Student: The target is translation initiation factor IF-3 from a Planctomycetota bacterium.

Target sequence: MTQTYRVNRQIRVPEVRLIDHEGNQIGVVTIEDARRRADDANLDLVEVSPNVDPPVCRILDFGKFKYEQRKKEKGGAAKKHASQVKELRVRPAIGDHDLEYRIQQGRGFLSEGYKVQVVCVFKGRQMAHPQLGRQVIMEVVEKLSDICKVDGSPKLMGNRMTTLLVRK

Starting minibinder: SAANANEILSEEEYERRMAEWRKEMEILSKRGEDSSEAEFQAIINEMIAFTLKIAGGNIVFELELDGILDEIVKEVKEIKRRKRAQ

Modelled complex:
């Protein structure tokens, strides 16, 4: 699963909610102060929640994060007989194009020997309509049914409905 | 000080932490829907604090939760905007 982050100079907002490299909430600071703190720590400034106002940024080693994320993904491929689980998140109102992209991601994980946990996250009023999430999950299952089987029916807990896919 | 951020979570541990996190986010988001702007900012800080607690230094998991939190906040902001327009 790949998510694009704005890092360092790509972050163009005037203020950010800063979390330092030790996990302390510094609070709202100027972008200049945030960059200075990241530079002083010899680390990167990463925008992790862009829709929060002001956006949330963390100071962390982005290269190490990408390496660990890649290692986690490749480690599963190198140990494809060892059961590792990848999460595939969708929303009940996901568009057809985005859903097809997610299905292709799931197919890749299953092909490499991962189990795939399909997670539908409900937001706000969507929680009153669990059938929409069930429908999306079942479409993913159907589209991947040539290479996987489902471990049980989708189960709703809190604002999430989940099911597990395993390679045939 | 245990910054073993990259330890792979077992399926059970992942599900347990995610369920606990989701339950708290549901509570906080509902409070946020009817909050003043100052209260909403404090609620966001609470969401961030709980995310850090649940992630326990697992940076890959932590950033995953941050992405979901971002979507939750976006939804709450839209709900607040619609209520104010009425």

All structures and binding outcomes here are computed rather than measured.

What does D70M do to the binder?

Tutor: Asp70, in helix 3, rests against the target's Ser49, Pro50 and Asn51, and hydrogen-bonds to Asn51 and the backbone of Asn51 and Val52. Methionine brings a large predicted loss, with no reliable binding pose. It probably cannot replace the carboxylate's bonds to this loop.

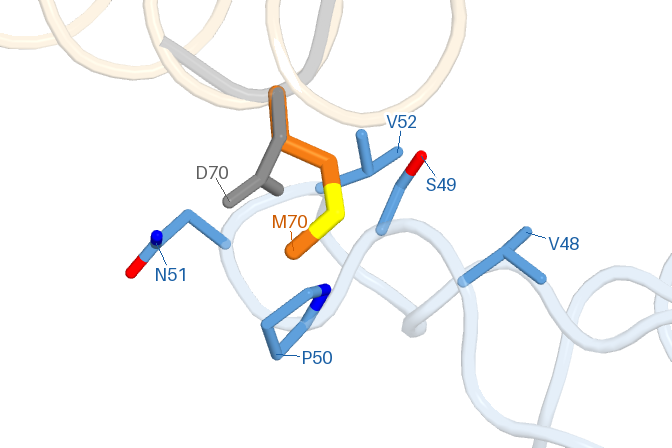
D70M overlaid on the earlier pose near target Ser49 to Val52, with the old side chain gray, the new one orange and target residues blue. Dashes in these pictures mark polar contacts in a single prediction; the description keeps to bonds found in a majority of the models.

Student: What about R22Q?

Tutor: The binder's Arg22, in helix 1, has no consistent target contact. The mutant comes out far behind in the prediction and cannot be placed confidently. The contacts don't explain why.

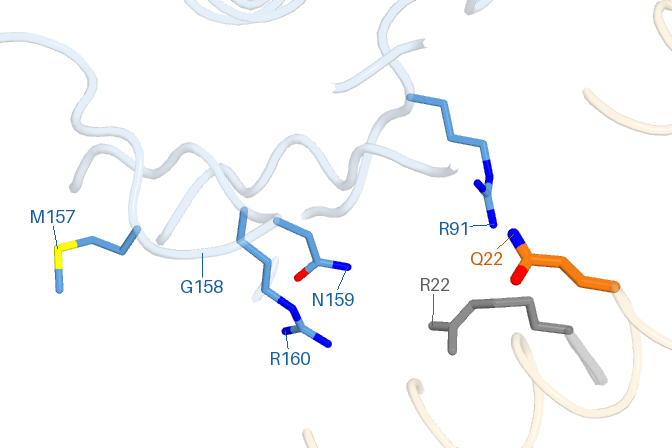
R22Q with target Arg91 and Met157 to Arg160.

Student: And L63E?

Tutor: Leu63, in binder helix 3, nestles among the target's Tyr5, Val48, Leu60 and Phe65. Glutamate is predicted to impair binding severely, leaving no dependable pose. This greasy patch probably needs a substantial nonpolar partner.

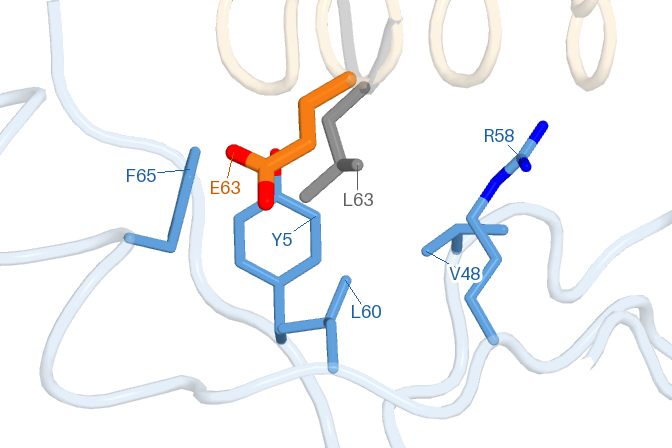
L63E overlaid on the earlier pose, with target Tyr5, Val48, Leu60 and Phe65.

Student: How does R22K fare?

Tutor: It again replaces an arginine with no lasting target contact, and the prediction is essentially unchanged, so the starting design remains the incumbent. Lysine makes no regular contact either, and binder Asp66 loses its salt bridge to target Arg58. Since lysine is tolerated and glutamine is not, positive charge may matter here, perhaps within the binder.

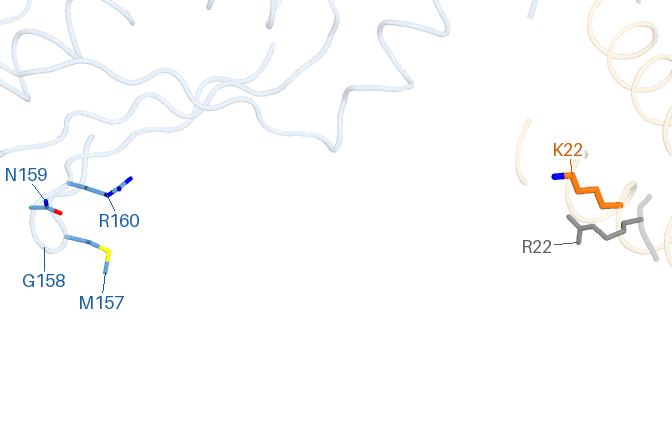
R22K with target Met157 to Arg160.

Student: What happens with E64D?

Tutor: Glu64, in binder helix 3, does not regularly touch the target. The mutant is far less likely to bind, by the model, and its placement is uncertain. No lost contact accounts for this, though aspartate is a poorer helix former and might unsettle the helix.

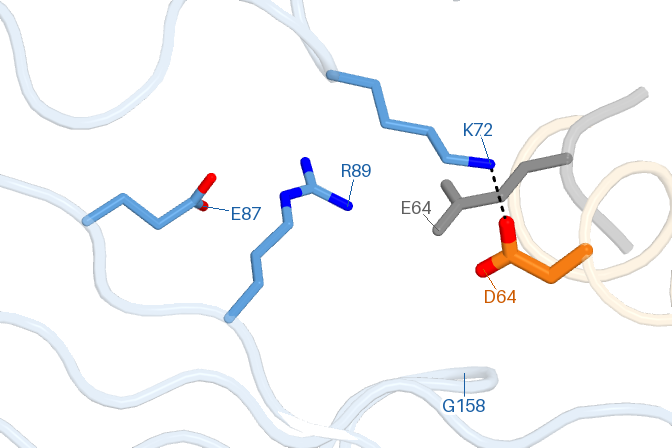
E64D with target Lys72, Glu87, Arg89 and Gly158.

Student: What of I48Y?

Tutor: Ile48, in binder helix 2, lies against the target's Ile19 and Gln25. Tyrosine gives a large predicted loss and no trustworthy pose. Its ring may be too bulky for the space.

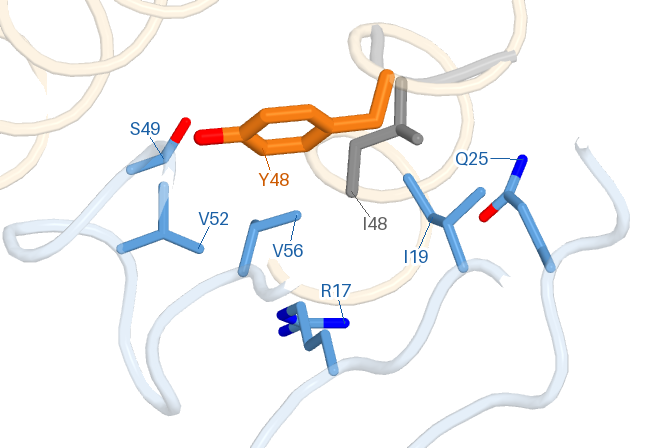
I48Y overlaid on the earlier pose, with target Arg17, Ile19, Gln25 and Val56.

Student: And L63A?

Tutor: This trims the leucine that meets target Tyr5, Val48, Leu60 and Phe65. It comes out far behind in the prediction, without a settled pose. Alanine adds no charge, so both mutants here likely suffer from losing leucine's nonpolar bulk.

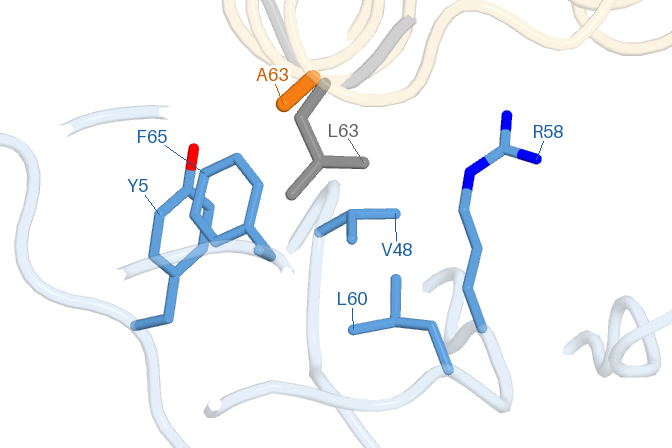
L63A overlaid on the earlier pose, with target Tyr5, Val48, Leu60 and Phe65.

Student: What does N6Y do?

Tutor: Asn6, in a binder loop, touches the target's Glu68. Tyrosine yields a large predicted gain, and this mutant becomes the incumbent. Tyr6 lies against target Lys64, Phe65 and Glu68 and hydrogen-bonds to the backbone of Asp61. The pose shifts, and the salt bridge from binder Asp66 to target Arg58 disappears. Covering more of the target's helix may help this particular design.

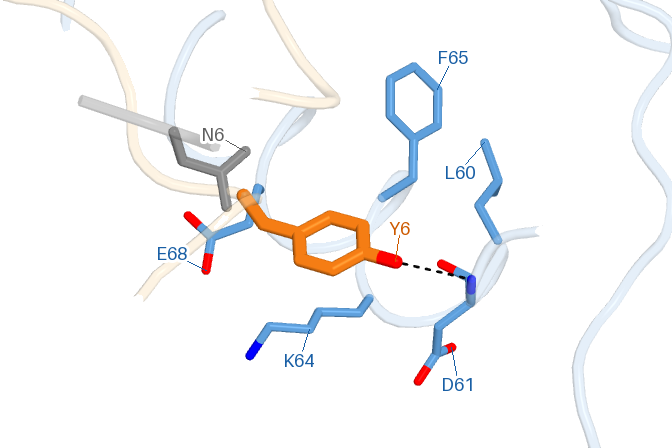
N6Y with target Asp61, Lys64, Phe65 and Glu68.

Student: How about L52K?

Tutor: Leu52, in helix 2 of the incumbent, contacts the target's Ile19 and Gln25. Lysine is predicted to impair binding greatly, and no convincing pose emerges. A charged side chain is probably a poor cover for nonpolar Ile19.

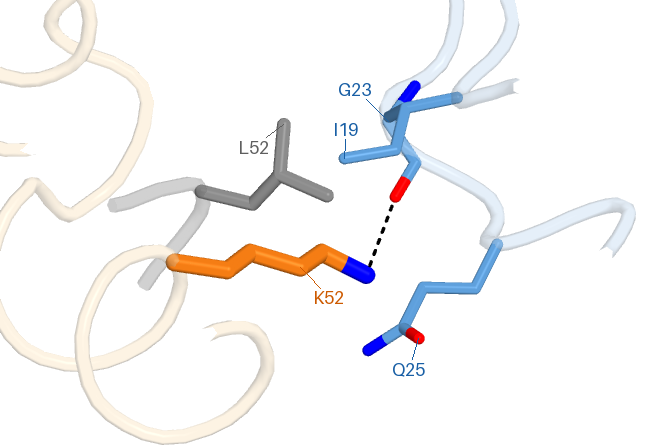
L52K with target Ile19, Gly23 and Gln25.

Student: And Q41D?

Tutor: Gln41, in binder helix 2, hydrogen-bonds to the target's Arg17. Aspartate comes out ahead in the prediction and joins Tyr6 in the incumbent. It forms a salt bridge with Arg17, so the benefit plausibly comes from pairing opposite charges.

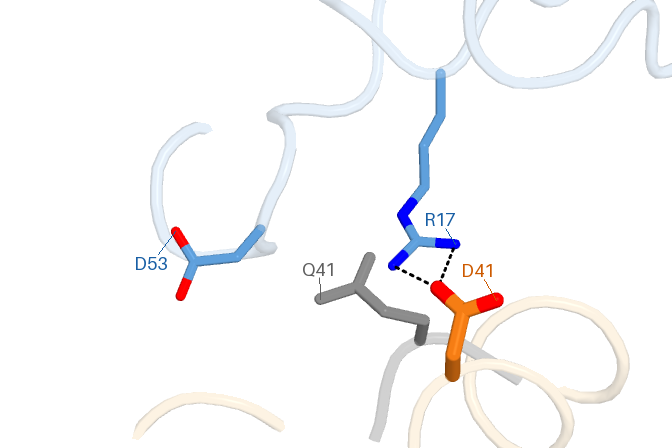
Q41D with target Arg17 and Asp53.

Student: What does A49S change?

Tutor: Ala49, in binder helix 2, only grazes the target's Gln25. The prediction is level with the incumbent, so alanine stays. Serine hydrogen-bonds to Gln25 and the pose moves, but the new bond may merely replace one with water.

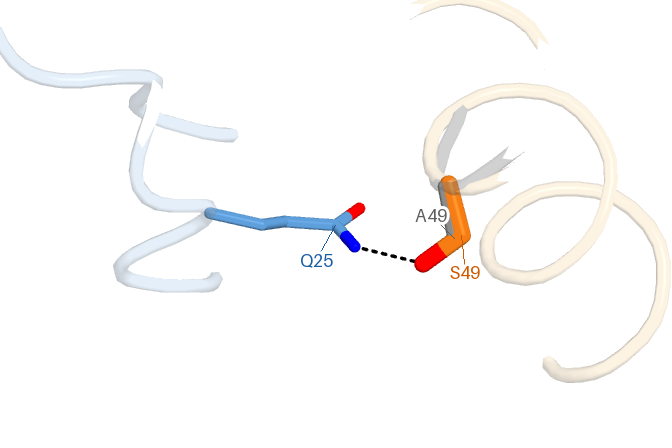
A49S with target Gln25.

Student: What about E15Q?

Tutor: Glu15, in binder helix 1, has no persistent target contact. Predicted binding holds steady, and the edit is not kept. Glutamine finds no lasting partner either, so this charge seems unimportant to the interface.

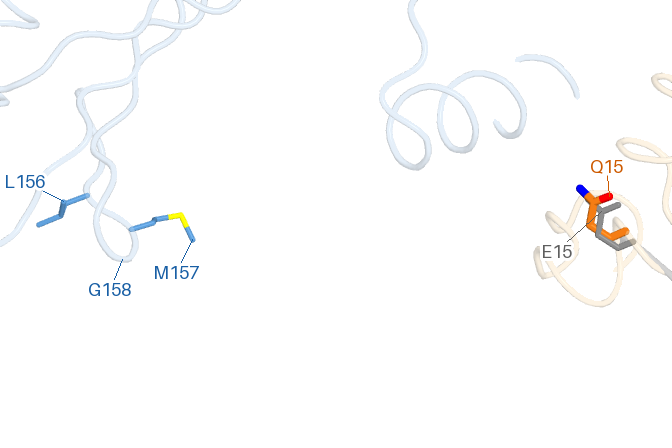
E15Q with target Leu156, Met157 and Gly158.

Student: How does D66F fare?

Tutor: Asp66, in binder helix 3, touches the target's Val48 and makes a backbone hydrogen bond with Ser49. The mutant is more likely to bind, by the model, and becomes the incumbent. Phenylalanine keeps that bond and spreads over target Ile19, Val48 and Val56. The pose shifts, costing binder Tyr6 and Asp70 their bonds to the backbone of target Asp61 and Val52, respectively. A ring likely suits this nonpolar surface better than an aspartate that had already lost its salt bridge.

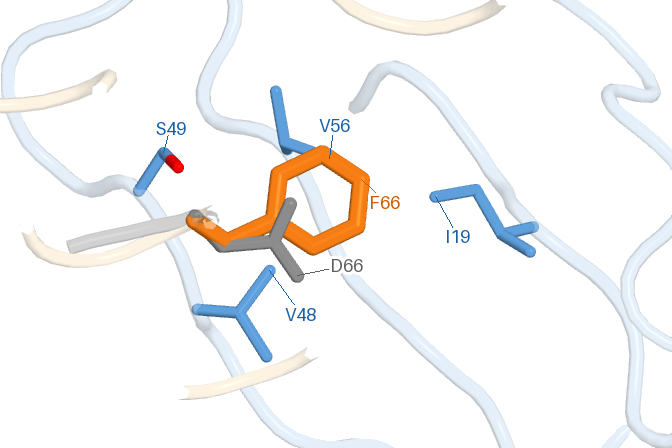
D66F with target Ile19, Val48, Ser49 and Val56.

Student: And K74R?

Tutor: Lys74, in binder helix 3, leans on the target's Asn51. There is no real predicted change, so lysine remains. Arginine only brushes Asn51, suggesting that this contact contributes little.

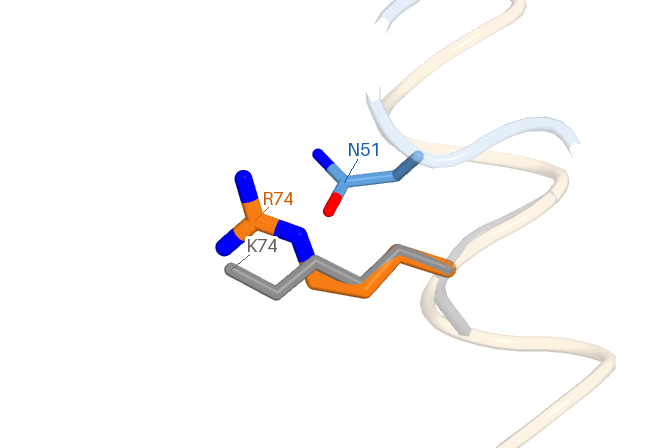
K74R near target Asn51, with the old binder overlaid on the new pose.

Student: What happens with K77S?

Tutor: Lys77, in binder helix 3, hydrogen-bonds to the backbone of target Asn51. The mutant ties with the incumbent in the prediction and is not adopted. Serine loses steady contact, while binder Asp70 regains its bond to the backbone of target Val52, which may compensate.

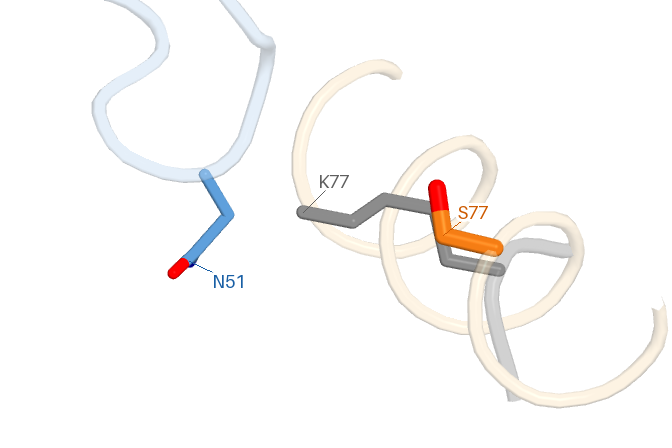
K77S with target Asn51.

Student: What of V60T?

Tutor: Val60, in binder helix 3, sits against the target's Phe65. Threonine is neither a predicted gain nor a loss, and valine stays. The new residue touches target Lys72 instead. Similar size may be why the swap is tolerated.

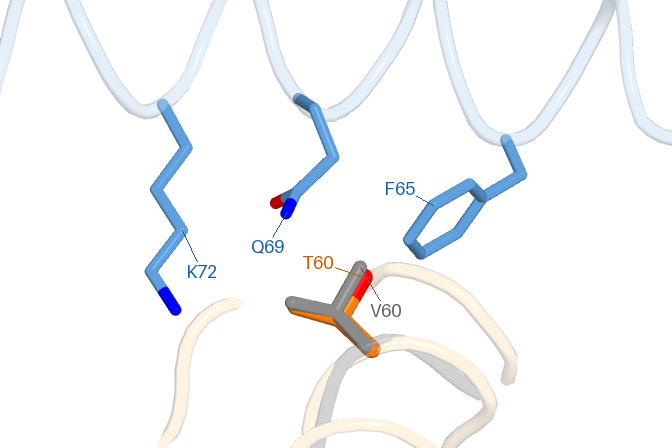
V60T near target Phe65, Gln69 and Lys72, with the old binder overlaid on the new pose.

Student: And Y6N?

Tutor: This restores the binder's original asparagine where tyrosine contacts target Lys64, Phe65 and Glu68. Predicted binding is about the same, so the incumbent keeps Tyr6. Asn6 just skims Lys64 and Glu68, but binder Ile59 now meets target Leu60, and Asp70 again bonds to the backbone of target Val52. Tyrosine's earlier advantage apparently depends on context, and may be redundant once Asp41 and Phe66 are present.

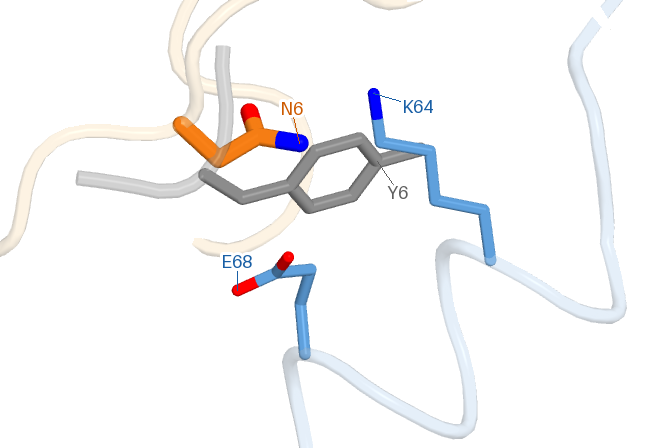
Y6N near target Lys64 and Glu68, with the old binder overlaid on the new pose.

Student: Which design is best overall?

Tutor: The one carrying N6Y, Q41D and D66F. It comes out far ahead of the start in the prediction, with a confidently modelled interface.

Final minibinder: SAANAYEILSEEEYERRMAEWRKEMEILSKRGEDSSEAEFDAIINEMIAFTLKIAGGNIVFELELFGILDEIVKEVKEIKRRKRAQ

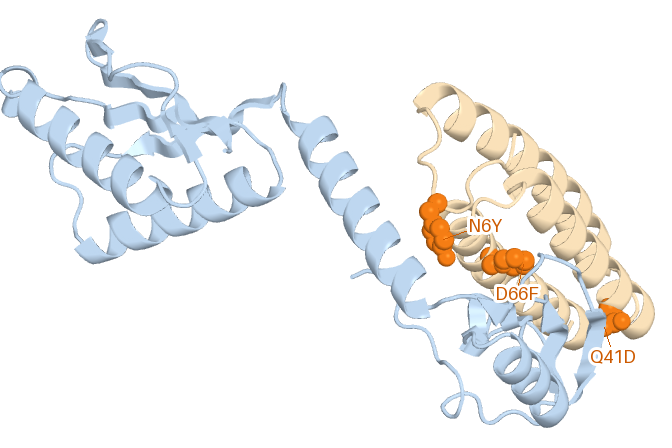
The final complex, with the target pale blue, the binder pale orange and side chains that differ from the start as orange spheres.

Student: What does this target want from a binder?

Tutor: The predictions favor a nonpolar center with well-matched polar groups around it. Binder Leu63 covers target Tyr5, Val48, Leu60 and Phe65, while Phe66, Ile48 and Leu52 gather around target Ile19. Two acidic binder residues flank these: Asp41 pairs with target Arg17, and Asp70 hydrogen-bonds to the target's Asn51 loop. Tyrosine at binder position 6 is favored early but appears dispensable later, and positions 15, 49, 60, 74 and 77 tolerate the edits tried without a predicted gain.

The predictions argue against glutamate or alanine at binder position 63, lysine at 52, tyrosine at 48 and methionine at 70. They also favor keeping Glu64 and a positive residue at 22, although neither makes steady contact with the target.